Scientist: How does a small helical binder cover a site where greasy side chains lie among charged ones? The target is the beta-grasp domain of chloroplastic glutamine synthetase from Chlamydomonas reinhardtii.

Target: MAAEYIWADGNEGKPEKGMIFNEMRSKTKCFEAPLGLDASEYPDWSFDGSSTGQAEGNNSDCILRPVRVVTDPIRGAPHVLVMCEVFAPDG

Starting binder: SRRRQLRIAVLDAAHAYMKIARETRRQARGSGRTRREIRAEIERTFAGWVREQFPPEFVPAIITAVIRAARAMQ

Modelled complex:
């Protein structure tokens, strides 16, 4: 089962100017079994924030916290998109 | 907050819109469909998916926000 984790990449642009399409990043995590549509069932993940401008220096890992899960419109059920909030390494 | 929840939903849906758009365009290569026909299919597929995945009270706002933003970029 494929879960595509999705997050905004640190730009603070205005939503009404189409920026909602230009700021999204994703990566996909595979699970042995479906986890459903409850965000609390999905583990936190991380990424190197130095390349996206969301963290600096040698403390650059950012935390991805699942906040909303929906069915993937292309892969279909049971595959999902996992919308995440991003947290800096120190909170 | 209801505003934060709606903003998160719009971003989630916008990502889904781009996936639908990319796949619809891929499937349409060589099909003879016009750009207008392809856009109509993308919007129809997207709207149907939003109705299935989001609370009814958010659906009109999500569809309007994402489709308007997508059209503004074209």
């Amino acid at each position: 089962m494929a879960a595509e984790y999705i997050w905004a990449d640190g730009n603070e642009g205005k939503p009404e100017k189409g920026m909602i399409f230009n700021e999204m990043r994703s990566k996909t995590k595979c699970f042995e079994a479906p986890l459903g549509l409850d965000a609390s069932e999905y583990p936190d993940w991380s990424f190197d924030g130095s390349s996206t401008g969301q963290a600096e220096g040698n403390n650059s890992d950012c935390i991805l916290r699942p906040v909303r899960v929906v069915t993937d419109p292309i892969r279909g059920a049971p595959h999902v998109l996992v919308m995440c909030e991003v947290f800096a390494p120190d909170g | 907050s209801r505003r934060r929840q709606l903003r998160i939903a719009v971003l989630d849906a916008a990502h889904a819109y781009m996936k639908i758009a990319r796949e619809t365009r891929r499937q349409a290569r060589g099909s003879g469909r016009t750009r207008r026909e392809i856009r109509a299919e993308i919007e129809r597929t997207f709207a149907g998916w939003v109705r299935e995945q989001f609370p009814p009270e958010f659906v009109p706002a999500i569809i309007t926000a994402v489709i308007r933003a997508a059209r503004a970029m074209q």

Colleague: The binder's first helix crosses the target's hydrophobic strands and forms salt bridges with nearby acids. Its second meets the target around Pro73, and its third helps enclose the target's Phe21. Every structure and binding effect here is computed, not measured.

Scientist: What about isoleucine in place of the binder's Val10, with leucine in place of Glu23?

Colleague: On the first helix, Val10 grazes the target's Ile20, and Glu23 rests against its Ile74. The pair ranks about the same, so the baseline, our best design so far, stays. Leu23 keeps the contact, while Ile10 finds no steady partner, so the added hydrophobicity seems to go unused.

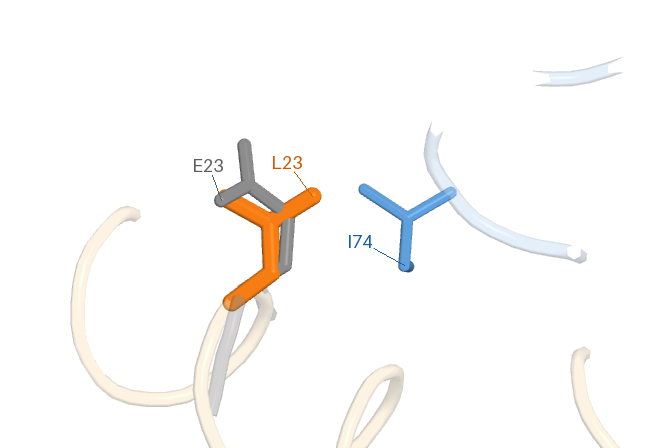
Leucine in place of Glu23 by target Ile74, with the old side chain gray, the new orange and the target blue. These views use one predicted model apiece and draw its polar contacts as dashes; the discussion ignores those that don't recur across predictions.

Scientist: And aspartate in place of Pro55?

Colleague: This loop proline only brushes the target's Arg68. Predicted affinity holds level, and proline stays. Aspartate could in principle pair with arginine, but it makes no lasting target contact.

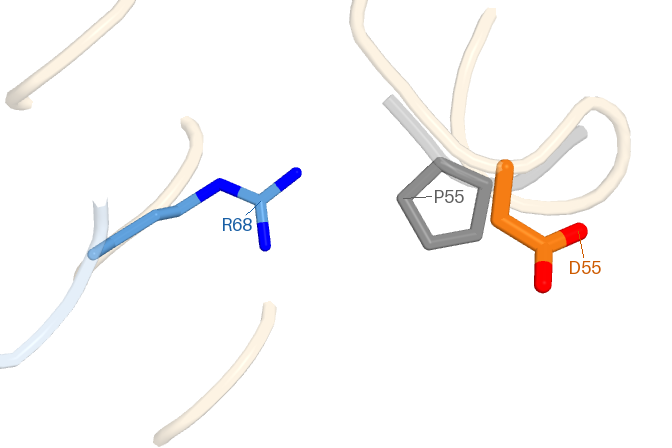
Aspartate in place of Pro55, with target Arg68.

Scientist: What does tyrosine in place of Trp49 do?

Colleague: From the second helix, Trp49 touches the target's Val70 and Pro73 and hydrogen-bonds to its Thr71 backbone. The change is predicted to stabilize the complex and enters the baseline. Tyr49 keeps the bond and the Pro73 contact but leaves Val70. The smaller ring may fit more comfortably, though the contacts alone don't explain the gain.

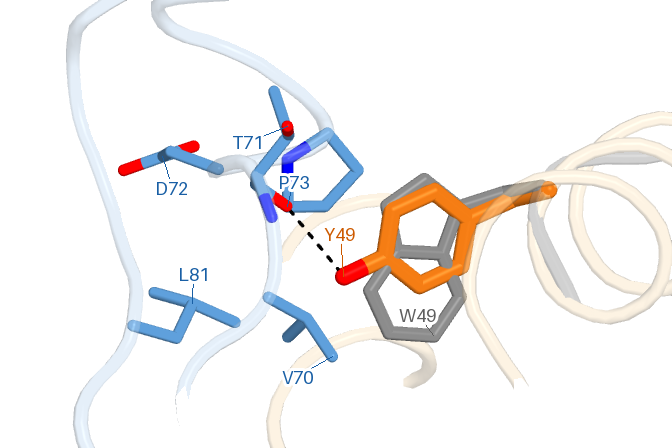
Tyrosine in place of Trp49, with target Val70, Thr71 and Pro73.

Scientist: How about tyrosine in place of Val66?

Colleague: Val66, on the third helix, lies against the target's Phe21. This round ranks far worse, so valine remains. No reliable bound arrangement emerges; perhaps the space around Phe21 cannot accept another large ring.

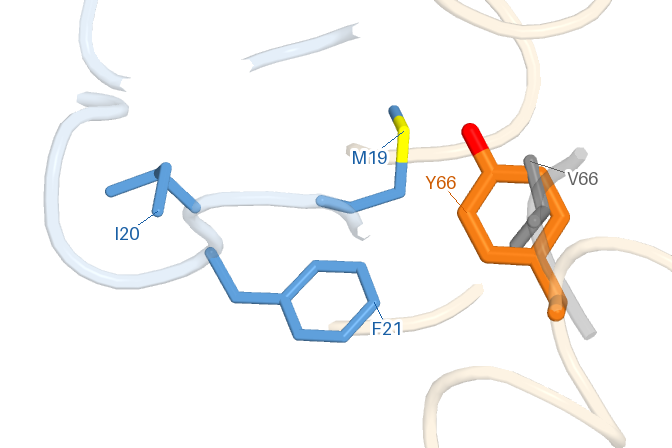
Tyrosine in place of Val66, with target Met19, Ile20 and Phe21.

Scientist: Take tryptophan in place of Met18, together with arginine in place of Glu23.

Colleague: These first-helix residues touch the target's Phe21 and Ile74, respectively. Predicted affinity falls sharply, and neither is kept. Arg23 still meets Ile74, but Trp18 lies on the target's Ile6, Met24 and Ser26, and the binder shifts. Its Arg4 loses a salt bridge to target Glu85, while its Asp12 gains one to target Arg68. The shift may be the cost, but this round cannot assign it to either change.

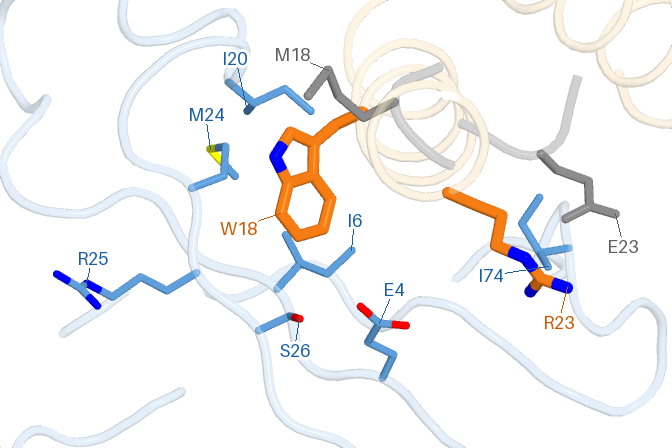
Tryptophan in place of Met18 and arginine in place of Glu23, with target Ile6, Met24, Ser26 and Ile74.

Scientist: What happens with glutamate in place of His15?

Colleague: Midway along the first helix, His15 hydrogen-bonds to the target's Glu4 and touches its Ile6 and Leu81. The change is computed to be strongly unfavorable and is dropped. The binder can no longer be placed with confidence, plausibly because a carboxylate repels Glu4 and is costly to bury beside hydrophobic groups.

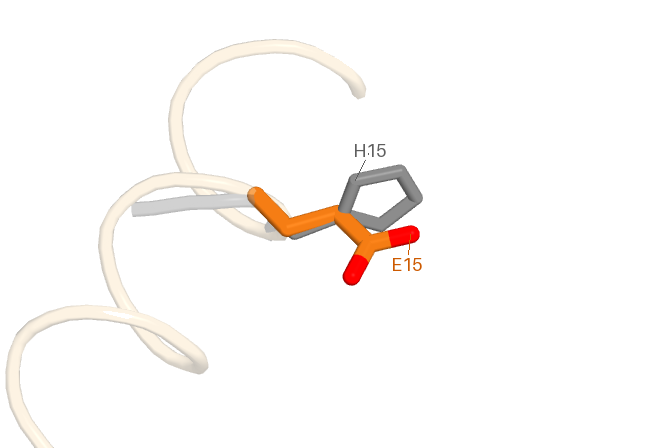
Glutamate in place of His15, with the earlier binder overlaid on the new pose.

Scientist: And tyrosine in place of Phe54?

Colleague: This loop ring sits against the target's Arg68 and Val70. Predicted affinity rises, giving a new baseline. Tyr54 keeps both partners. Elsewhere, binder Asp12 gains a salt bridge to Arg68, while binder Ile8 leaves the target's Val67 and Met83. The hydroxyl may suit this partly polar edge, or help indirectly by resettling the first helix.

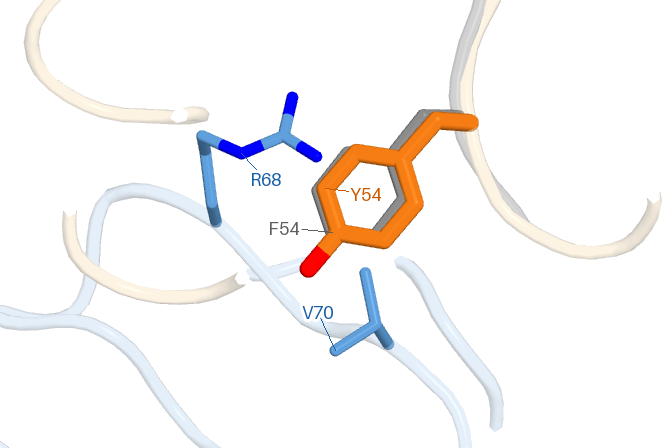
Tyrosine in place of Phe54, with target Arg68 and Val70.

Scientist: What about leucine in place of Met18?

Colleague: Met18 leans on the target's Phe21. The ranking hardly moves, and methionine stays. Leucine reaches the same ring, suggesting that either aliphatic shape serves.

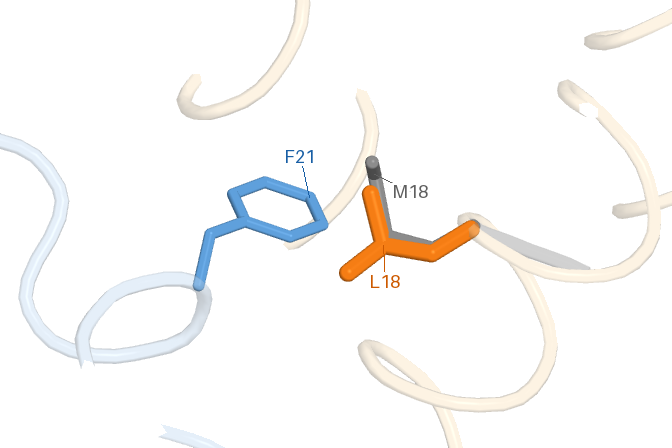
Leucine in place of Met18, with target Phe21.

Scientist: How does phenylalanine in place of Tyr17 fare?

Colleague: Tyr17 also meets the target's Phe21 from the first helix. The change is predicted to destabilize the complex slightly, so tyrosine remains. Phe17 holds that contact, and the binder's Arg7 and Val10 now reach target Pro15. These contacts don't account for the small loss.

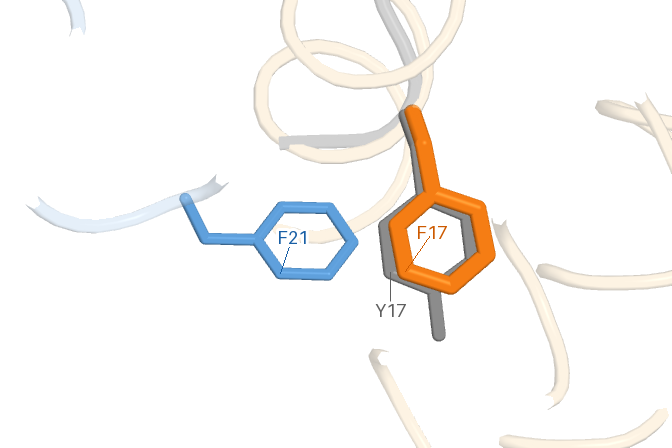
Phenylalanine in place of Tyr17, with target Phe21.

Scientist: Consider tyrosine in place of His15, plus arginine in place of Ala65.

Colleague: His15 bonds to the target's Glu4 and touches its Ile6 and Leu81; Ala65, on the third helix, skims its Ile20. The pair ranks slightly better, and both carry forward. Tyr15 keeps histidine's partners, reaches target Met24 and hydrogen-bonds to target Ser26. Arg65 only grazes the target's Glu16 and Ile20. Fuller packing by the ring may help, but neither change is tested alone.

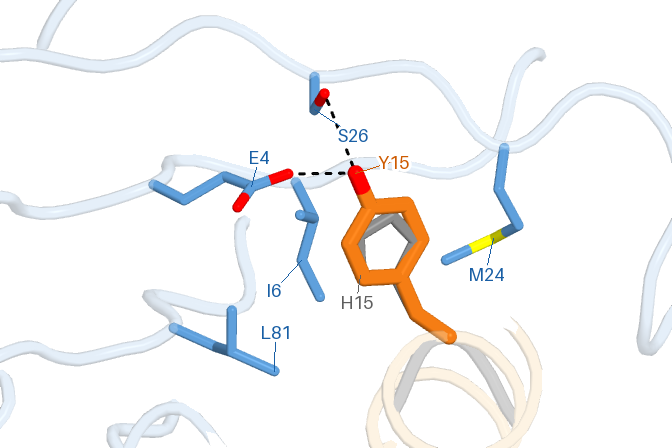
Tyrosine in place of His15, with target Glu4, Ile6, Met24, Ser26 and Leu81.

Scientist: What of tryptophan in place of Tyr49, with tyrosine in place of Gln53?

Colleague: Both second-helix residues hydrogen-bond to the target's Thr71, and Tyr49 touches its Pro73. The pair is computed to be roughly neutral, leaving the baseline alone. Trp49 covers the target's Val70 and Pro73, and Tyr53 rests on Thr71, but those hydrogen bonds disappear. New bonds from binder Arg7 to the target backbone at Glu12 and Gly13 may compensate.

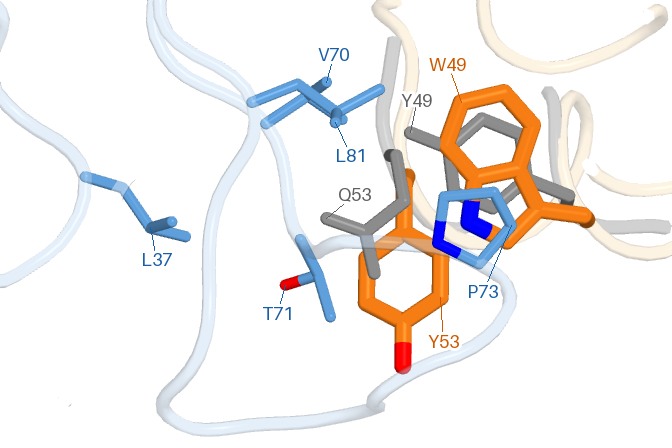
Tryptophan in place of Tyr49 and tyrosine in place of Gln53, with target Val70, Thr71 and Pro73.

Scientist: And phenylalanine in place of Tyr15?

Colleague: Tyr15 bonds to the target's Glu4 and Ser26 while nestling against its Ile6, Met24 and Leu81. Predicted affinity is essentially unchanged, and tyrosine stays. Phe15 keeps the packing without the hydrogen bonds, which suggests that the ring matters more than the hydroxyl.

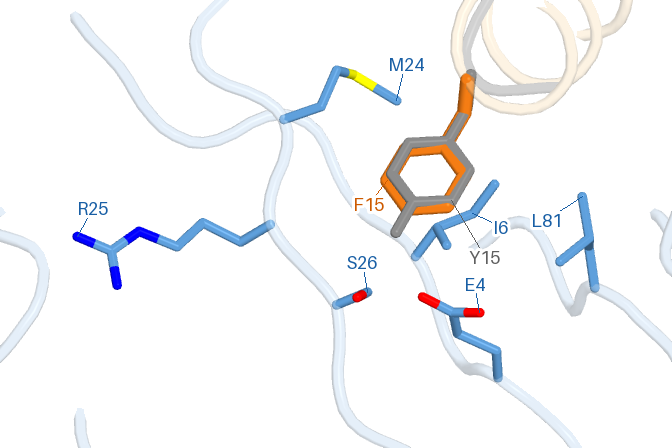
Phenylalanine in place of Tyr15, with target Glu4, Ile6, Met24, Ser26 and Leu81.

Scientist: What comes of methionine in place of Leu11?

Colleague: Leu11, on the first helix, touches the target's Ile20 and Met83. This round ranks level with the baseline, which stands. Met11 keeps only Met83, while binder Arg7 forms a salt bridge with target Glu12, possibly an even trade.

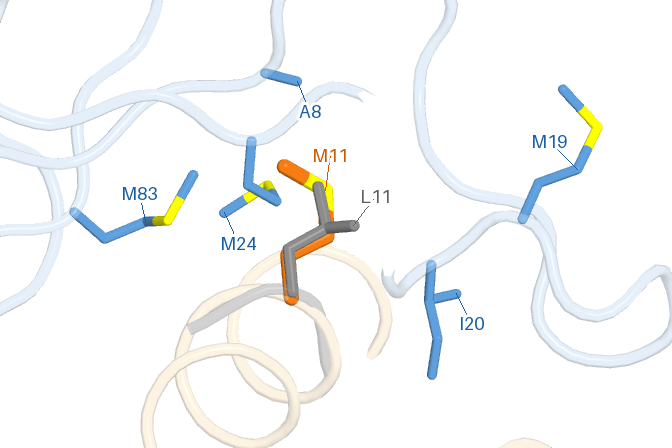
Methionine in place of Leu11, with target Ile20, Met24 and Met83.

Scientist: How about leucine in place of Asp12?

Colleague: The binder's Asp12 touches the target's Met83 and forms a salt bridge with its Arg68. The computed effect is negligible, so aspartate remains. Leu12 spreads across the target's Arg68, Val70, Leu81 and Met83, and this hydrophobic contact may offset the lost charge pair.

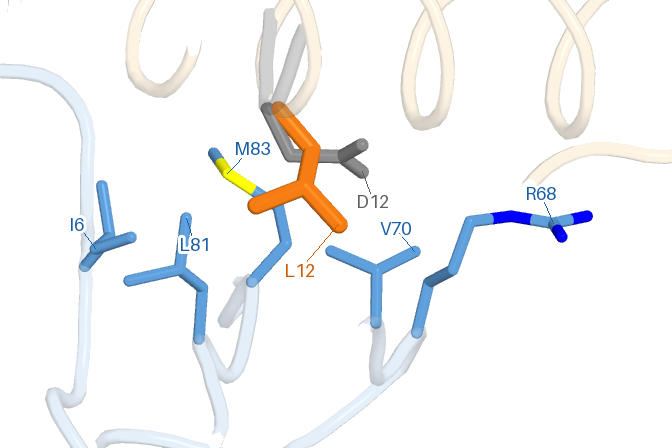
Leucine in place of Asp12, with target Arg68, Val70, Leu81 and Met83.

Scientist: And tryptophan in place of Met18, on its own?

Colleague: Met18 still lies against the target's Phe21. The design ranks about the same, and methionine stays. Trp18 scarcely reaches Phe21, and the binder's Val66 and Ala69 lose touch with it. Tryptophan is tolerated here, so the earlier drop may have depended on Arg23 or on that older baseline.

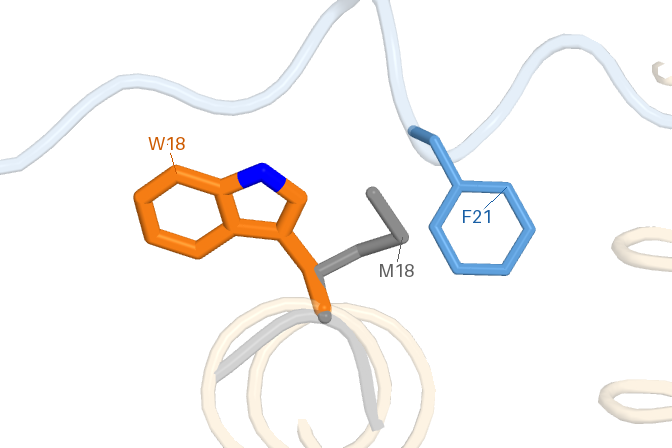
Tryptophan in place of Met18, with target Phe21.

Scientist: Which design is best overall?

Colleague: The one carrying Tyr15, Tyr49, Tyr54 and Arg65. It ranks far better than the start, and its interface is predicted with confidence.

Final binder: SRRRQLRIAVLDAAYAYMKIARETRRQARGSGRTRREIRAEIERTFAGYVREQYPPEFVPAIITRVIRAARAMQ

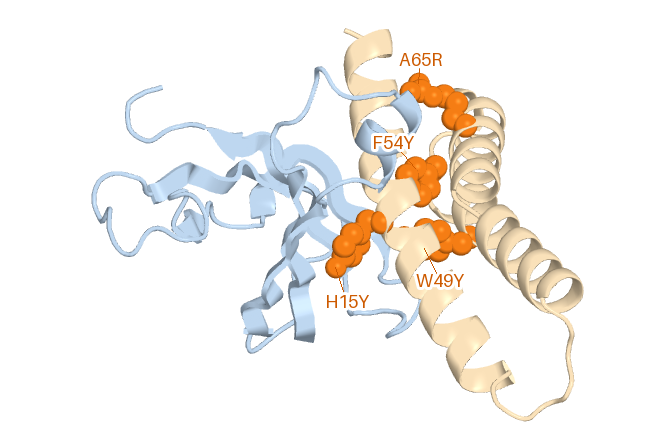
The final complex, with the target pale blue, the binder pale orange and side chains that differ from the start as orange spheres.

Scientist: So what does this target want from a binder?

Colleague: The predictions favor an aromatic ring at binder position 15, over the target's Ile6, Met24 and Leu81, with the hydroxyl optional. They favor tyrosine at 49, beside the target's Thr71 and Pro73, and at 54, against its Arg68 and Val70.

The best model encloses the target's Phe21 with binder Ala14, Tyr17, Met18, Val66, Ala69, Ala70 and Met73. It also pairs binder Arg4 with target Glu85, and binder Lys19 with target Glu4 and Asp72, although neither position is varied. Binder positions 11 and 18 accept other hydrophobic side chains, and 12 takes aspartate or leucine.

The predictions argue strongly against glutamate at binder position 15, tyrosine's bulk at 66 and, in the baseline tested, Trp18 combined with Arg23. They lean slightly against removing the hydroxyl from binder Tyr17.